# Designing a minibinder for a PhiH1 repressor homolog

Our target is a homolog of the phage PhiH1 repressor protein, from Halobacteria.

Target sequence: MRKQGDWMANWDDRFLEFAYDHGGATPKRIADNEHVHVSRQYVAKRLRELSDHGLLNKIGRGSYTITKKGKYYLAGAYDAEKDEFLEYELRNYEWLILESEDKIEDFRSWFNDRSSAP

Starting minibinder: LRKLRRKGEITVSLRGDPGLEPGTLVRAEVKLDDRNSIVAEVRRDADGRVRIRRRVVRDGEVEVEEYTLNDVDPDDISEFITLAKAAVEAALEE

Co-folded model of the target and the binder:
Amino acid sequence: MRKQGDWMANWDDRFLEFAYDHGGATPKRIADNEHVHVSRQYVAKRLRELSDHGLLNKIGRGSYTITKKGKYYLAGAYDAEKDEFLEYELRNYEWLILESEDKIEDFRSWFNDRSSAP
Amino acid sequence: LRKLRRKGEITVSLRGDPGLEPGTLVRAEVKLDDRNSIVAEVRRDADGRVRIRRRVVRDGEVEVEEYTLNDVDPDDISEFITLAKAAVEAALEE
């Protein structure tokens, strides 16, 4: 269950979800979605605010990607009002990370083999 | 620039591939023509800090920008591929 901060706006969760799902976000790409009812200018302001609070990283002019803190927020493991990680939720998230270590190792093996494989 | 984007395919190079500088984990690039290209590299310095560097050439004019990536998993190579590609796509839209 997510814990929004008082500094956050209603659309911020949707913008963070977009950045996570698409590997990044810009005001143009978000506002081009037919279900987004806020202006490109408003999106730009919110993305900057999310970056200022450490939930996004800037990677270009108006371009952002989600941080680890942002992922924890979406998972309910970070309280954006208190600016603190939720100890109980972190243990659940760490368990998920450990379970997927085999998947990470499989990908790492594939990654290392790209330069030598046909 | 819409037409140019449709012609460009983003090429990804990974650490270990020939031609990559030491410390570069992922490089994403698109060359649209001799005067228009974009390169984005996720780099890790000796101190372990992760940065993304963008070199954009627009009508022959070169622009280099660099951003520190805070709070990222340094072992998540698939994330760095996504980041580099996103930086190239972002520059195409600029």

Every structure and binding outcome here comes from computation rather than measurement.

## 1. N70Q

We begin with N70Q, and predicted affinity is essentially unchanged. The binder's Asn70 sits in a loop and hydrogen bonds through its backbone to target Asn57. Glutamine makes the same bond, which is probably why the longer side chain matters so little. The starting design remains our parent, the best design so far and the basis for the next variant.

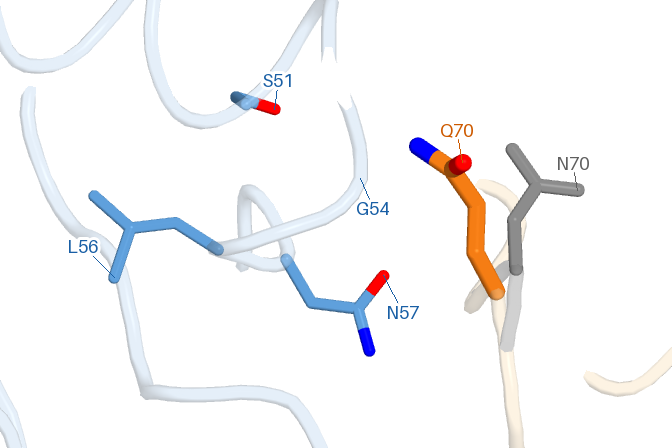
N70Q, with the old side chain in gray, the new one in orange, and target Ser51, Gly54, Leu56 and Asn57 in blue. Dashes in these pictures mark polar contacts in a single prediction; the discussion ignores those that don't recur across predictions.

## 2. A90G

Next comes A90G, in the binder's helix, and predicted affinity rises. Alanine only grazes target Ser63, and glycine only grazes Thr26 and Ser63, so we have to look at other positions. Binder Arg54 now rests against target Gly60 and hydrogen bonds to Ser63. Binder Glu65 also reaches Gly60, while giving up its salt bridge to target Arg61. Removing a methyl group may let the surfaces settle closer together. This variant becomes the parent.

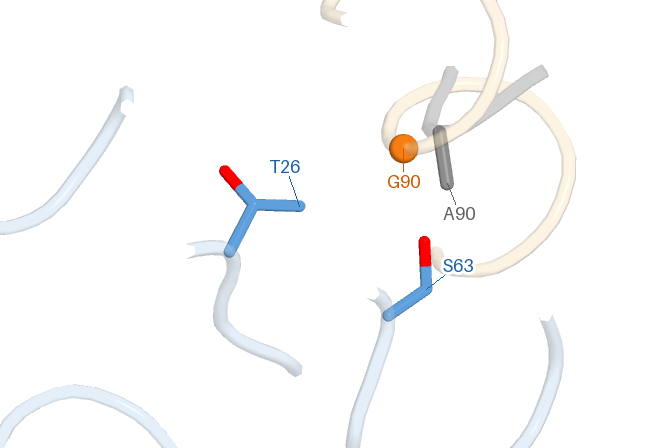
A90G beside target Thr26 and Ser63.

## 3. E94Q

With E94Q, at the binder's C-terminus, predicted affinity holds level. Glu94 hydrogen bonds to target Ser63, whereas glutamine bonds to the backbone of target Arg61, as binder Arg54 now does too. Exchanging one polar contact for another seems an even trade, even with the charge gone. We keep the parent.

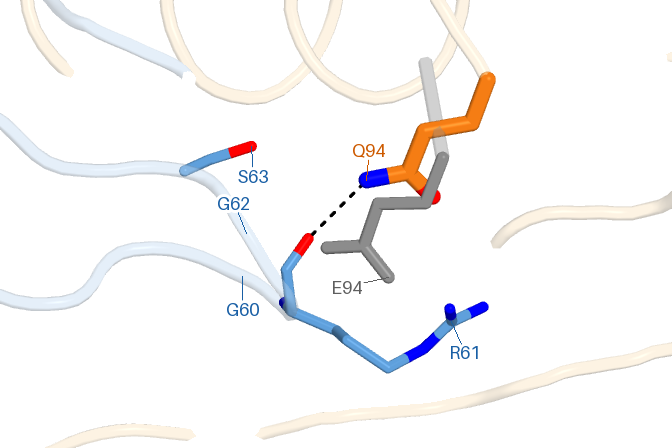
E94Q with target Gly60, Arg61, Gly62 and Ser63.

## 4. D71L

D71L is strongly disfavored by the calculation. In the parent, this loop aspartate lies against target Thr67 and Lys68 and hydrogen bonds to the backbone of Lys68 and Lys69. A carboxylate is a natural partner for exposed backbone NH groups at the start of a helix. Leucine's side chain cannot accept those bonds, a likely reason why the variant has no reliable placement on the target. Asp71 stays.

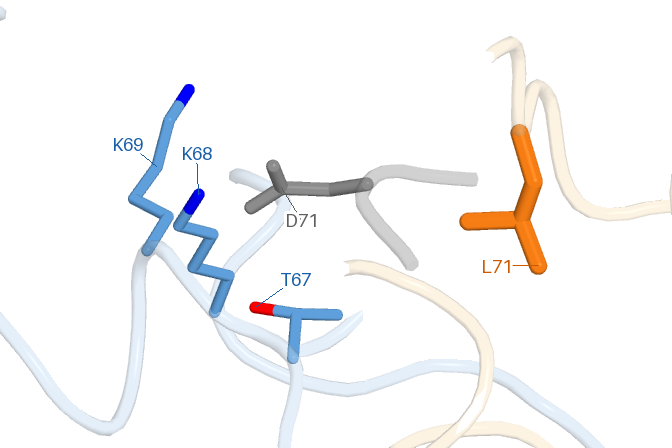
D71L laid onto the parent's pose, with target Thr67, Lys68 and Lys69.

## 5. Y67A

Now take Y67A, in the binder's fifth strand: predicted affinity falls sharply. Tyr67 spreads its ring over target Lys58, Ile59 and Gly60, a stretch of strand that alanine is too small to cover. Lost packing may contribute, but the variant's position is too uncertain for us to read its contacts. We leave it behind.

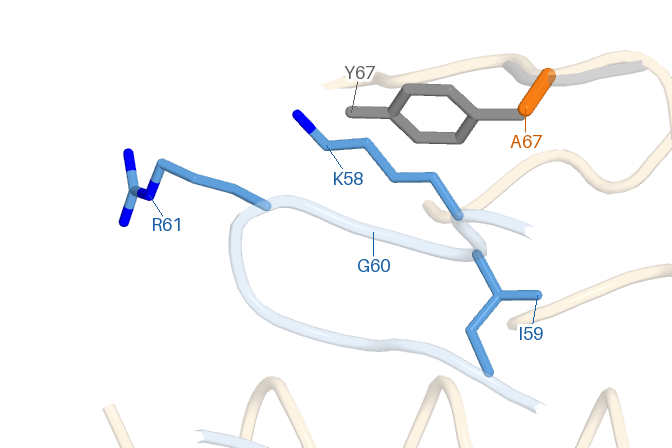
Y67A placed on the parent's pose, alongside target Lys58 through Arg61.

## 6. A87H

The helix mutation A87H underperforms in silico by a wide margin. Binder Ala87 puts its methyl group against target Ile59, a compact nonpolar contact. Histidine is both larger and more polar, and with it the calculation finds no convincing bound arrangement. We can infer that this spot has little tolerance for such a ring, and we retain alanine.

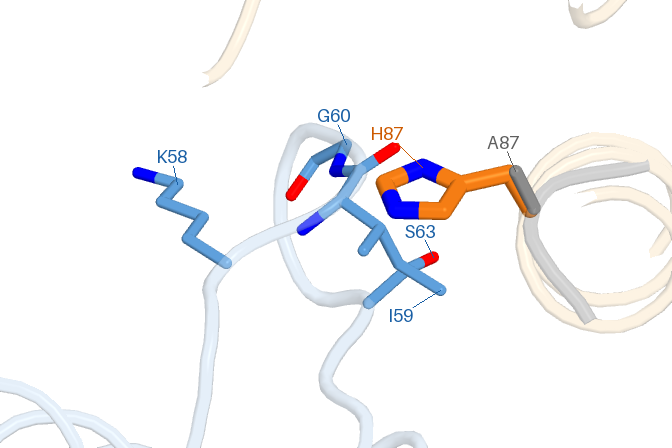
A87H overlaid on the parent's pose, with target Lys58, Ile59, Gly60 and Ser63.

## 7. Y67I

Back at binder position 67, Y67I gives much lower predicted affinity. Where tyrosine covers target Lys58 through Gly60, the isoleucine variant yields no trustworthy complex. Hydrophobicity alone is evidently insufficient here, and a side chain that branches close to the backbone may fit this surface poorly. The parent keeps its tyrosine.

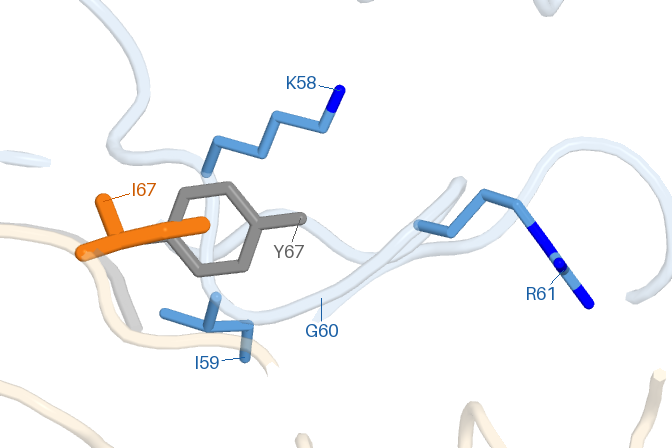
Y67I superimposed on the parent's pose, near target Lys58 through Arg61.

## 8. E65H

Two residues away on the same strand we have E65H, and predicted affinity decreases. Glu65 lies against target Gly60 and Arg61 and hydrogen bonds to the Arg61 backbone, while histidine holds no lasting contact. Binder Glu94 picks up contacts with target Arg61 and Gly62, apparently without compensating. The cost could reflect something particular to histidine, since the lost contacts alone do not establish a cause. Glu65 remains.

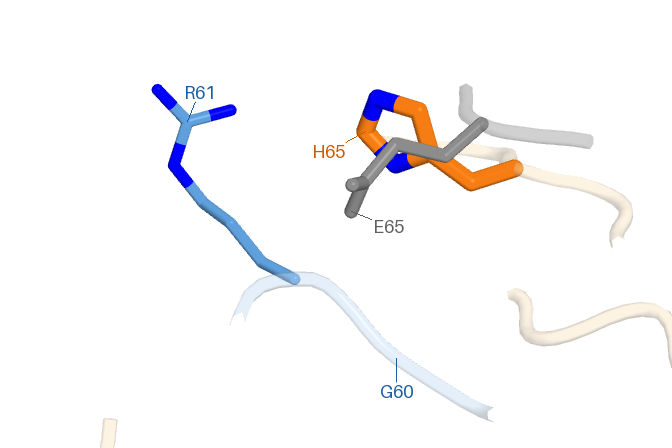
E65H next to target Gly60 and Arg61.

## 9. E93D

E93D, near the end of the binder's helix, is favored by the calculation. Glu93 hydrogen bonds to target Thr26 and forms a salt bridge with Arg29. Aspartate, one methylene shorter, keeps the hydrogen bond and nestles against target Thr26 and Lys28, though the salt bridge is gone. A snugger fit may be worth more here than that ion pair. We carry Asp93 forward along with Gly90.

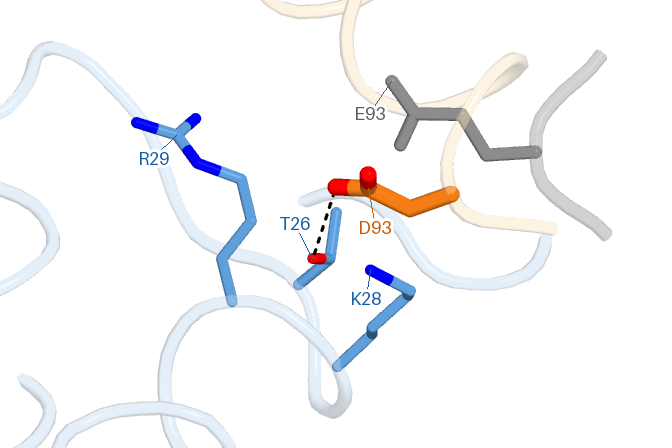
E93D with target Thr26, Lys28 and Arg29.

## 10. L83I

Earlier in the helix comes L83I, and predicted affinity increases. Leucine and isoleucine both press against target Thr65; they have the same size and differ in where they branch. Elsewhere, binder Asp71 gains a backbone-to-backbone hydrogen bond with target Lys68. Perhaps the new shape helps seat that binder loop, although the link is indirect. Ile83 joins the parent.

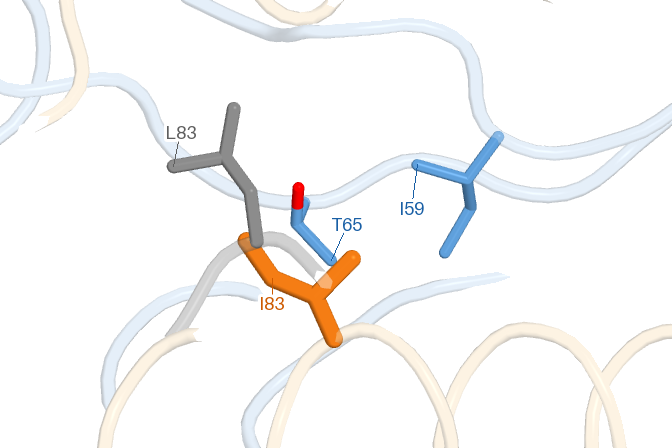
L83I beside target Ile59 and Thr65.

## 11. A87N

For A87N, predicted affinity is far lower. Asparagine replaces alanine's nonpolar contact with a hydrogen bond to the backbone of target Ile59, and binder Ile83 now touches Ile59 as well. But binder Arg54 loses target Gly60 and Ser63, and binder Glu65 loses Gly60. Together with histidine, this suggests that a larger polar residue here disturbs the surrounding fit, at a cost that a new hydrogen bond cannot repay. Ala87 stays.

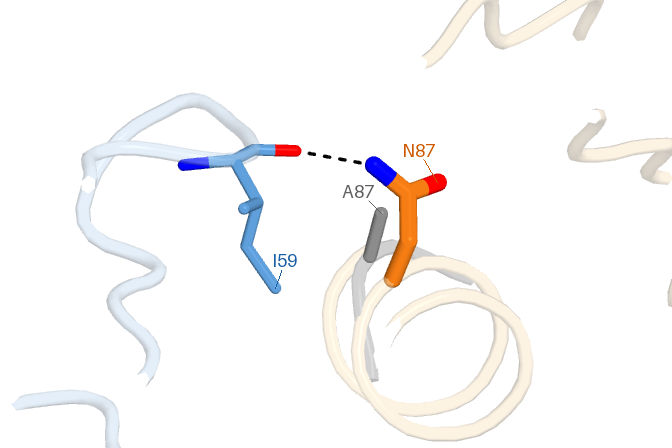
A87N next to target Ile59.

## 12. G90A

G90A restores the starting residue, and it underperforms in silico. Either residue merely brushes target Thr26 and Ser63. With alanine, however, binder Arg54 lets go of target Gly60 and Ser63, and binder Glu65 comes away from Gly60. These are the very contacts that arrive with A90G, which strengthens the inference that the methyl group interferes with close approach. We keep glycine.

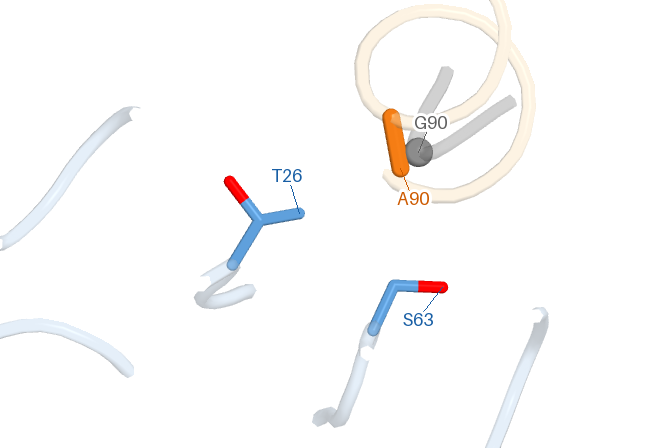
G90A with target Thr26 and Ser63.

## 13. I52R

Moving to the binder's fourth strand, I52R makes predicted affinity fall steeply. Ile52 shares a hydrophobic contact with target Ile59. Arginine finds no stable partner on the target, and the binder adopts a different pose. Burying a long, charged side chain against isoleucine is probably too costly for the original arrangement to survive. The parent stands.

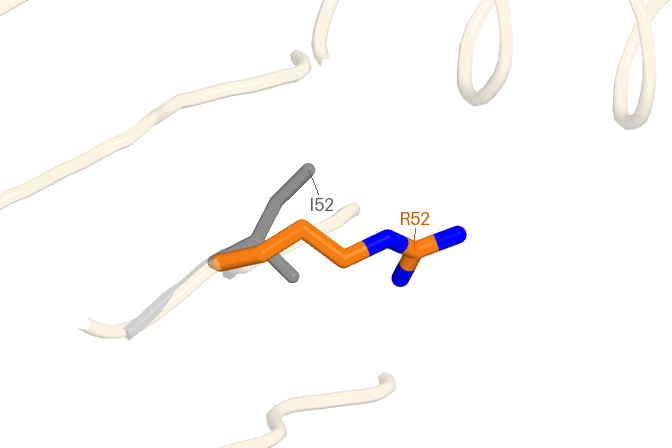
I52R with the parent laid onto the variant's pose, where no target residue is near enough to draw.

## 14. E89D

The calculation is indifferent to E89D. In the binder's helix, Glu89 forms a salt bridge with target Arg29. Aspartate instead leans against that arginine and makes a backbone hydrogen bond to it. The two ways of engaging one flexible residue appear comparable, and we continue with Glu89.

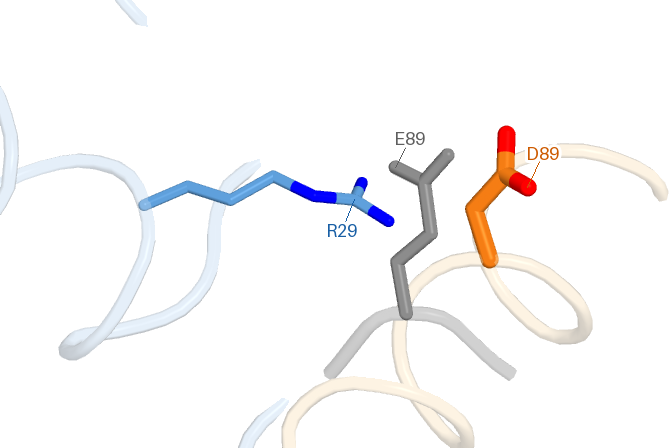
E89D beside target Arg29.

## 15. Y67D

With Y67D, predicted affinity stays about the same. Aspartate touches target Lys58 but gives up tyrosine's contacts with Ile59 and Gly60. Binder Arg54 gains a hydrogen bond to the target's Arg61 backbone, while binder Asp93 loses its packing against target Thr26 and binder Glu94 its bond to target Ser63.

So the ring is dispensable in this parent. A negative charge near Lys58 might compensate in a way that alanine and isoleucine cannot, but those variants come from an earlier parent, and the contacts do not fully explain the difference. Tyr67 is retained.

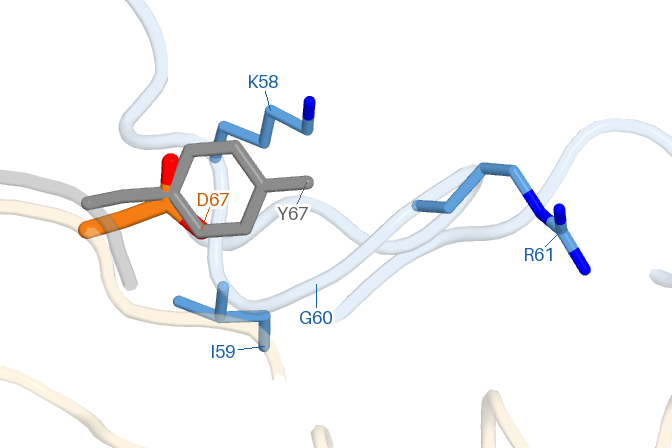
Y67D alongside target Lys58, Ile59, Gly60 and Arg61.

## 16. E79M

E79M, in the binder's helix, is neither favored nor disfavored. Glutamate forms a salt bridge with target Lys71, and methionine lies against the same residue. Lysine offers both a charged tip and a hydrocarbon stem, so nonpolar contact plausibly substitutes for the ion pair. The parent is unchanged.

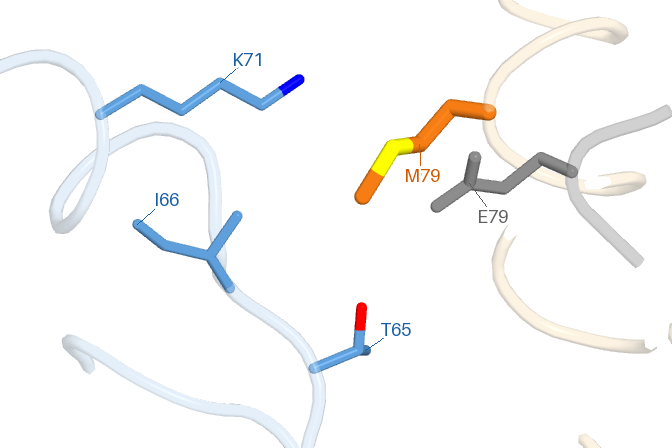
E79M with target Thr65, Ile66 and Lys71.

## 17. E65K

E65K reverses a charge, and predicted affinity barely moves. Lysine keeps none of glutamate's contacts with target Gly60 and Arg61. The binder shifts, and its Arg54 loses the bond to target Ser63. Meanwhile, binder Glu89 gains a backbone hydrogen bond to target Arg29, and binder Glu94 bonds to the Arg61 backbone. These gains may offset the losses, though it is unclear why lysine is tolerated when histidine, in an earlier parent, is not. We keep Glu65.

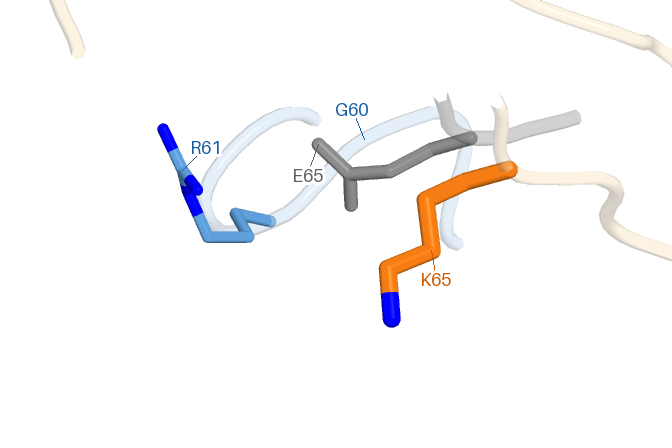
E65K near target Gly60 and Arg61.

## What this target wants from a binder

The best design overall is L83I/A90G/E93D. Its predicted affinity is far higher than that of the starting design, and its interface is modelled with confidence.

Final sequence: LRKLRRKGEITVSLRGDPGLEPGTLVRAEVKLDDRNSIVAEVRRDADGRVRIRRRVVRDGEVEVEEYTLNDVDPDDISEFITIAKAAVEGALDE

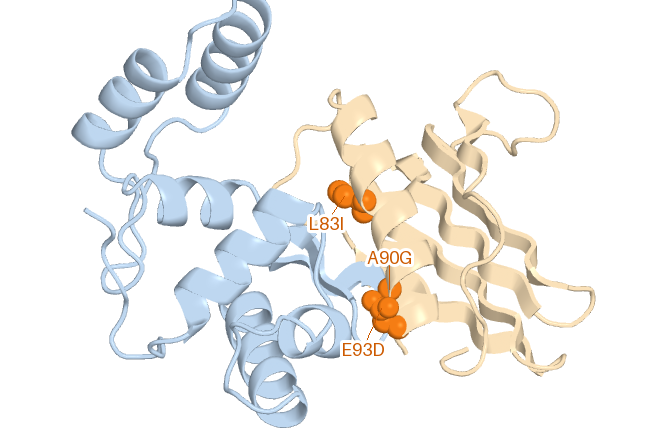
The final complex, with the target in pale blue, the binder in pale orange, and side chains that differ from the start as orange spheres.

The predictions favor a binder that fits closely around the target's strand and loop from Asn57 to Ser63. At the center, target Ile59 is met by a hydrophobic residue at binder position 52 and a small nonpolar one at 87. Glycine at binder position 90 is preferred to alanine, apparently because it lets Arg54 and Glu65 reach the target's loop. At binder position 67, tyrosine serves well and aspartate is tolerated.

Around that center, the calculation favors binder Asp71, which bonds to the backbone of target Lys68 and Lys69. It also prefers isoleucine to leucine at 83, against target Thr65, and the shorter acid at 93, beside target Thr26 and Lys28. Binder positions 70, 79, 89 and 94 each accept the one substitution tried, and position 65 accepts lysine.

Finally, the predictions argue against arginine at binder position 52, histidine at 65, alanine or isoleucine at 67, leucine at 71, and larger polar residues at 87. On this target, the gains in predicted affinity all come from small adjustments of shape along the binder's helix, with no added bulk or charge.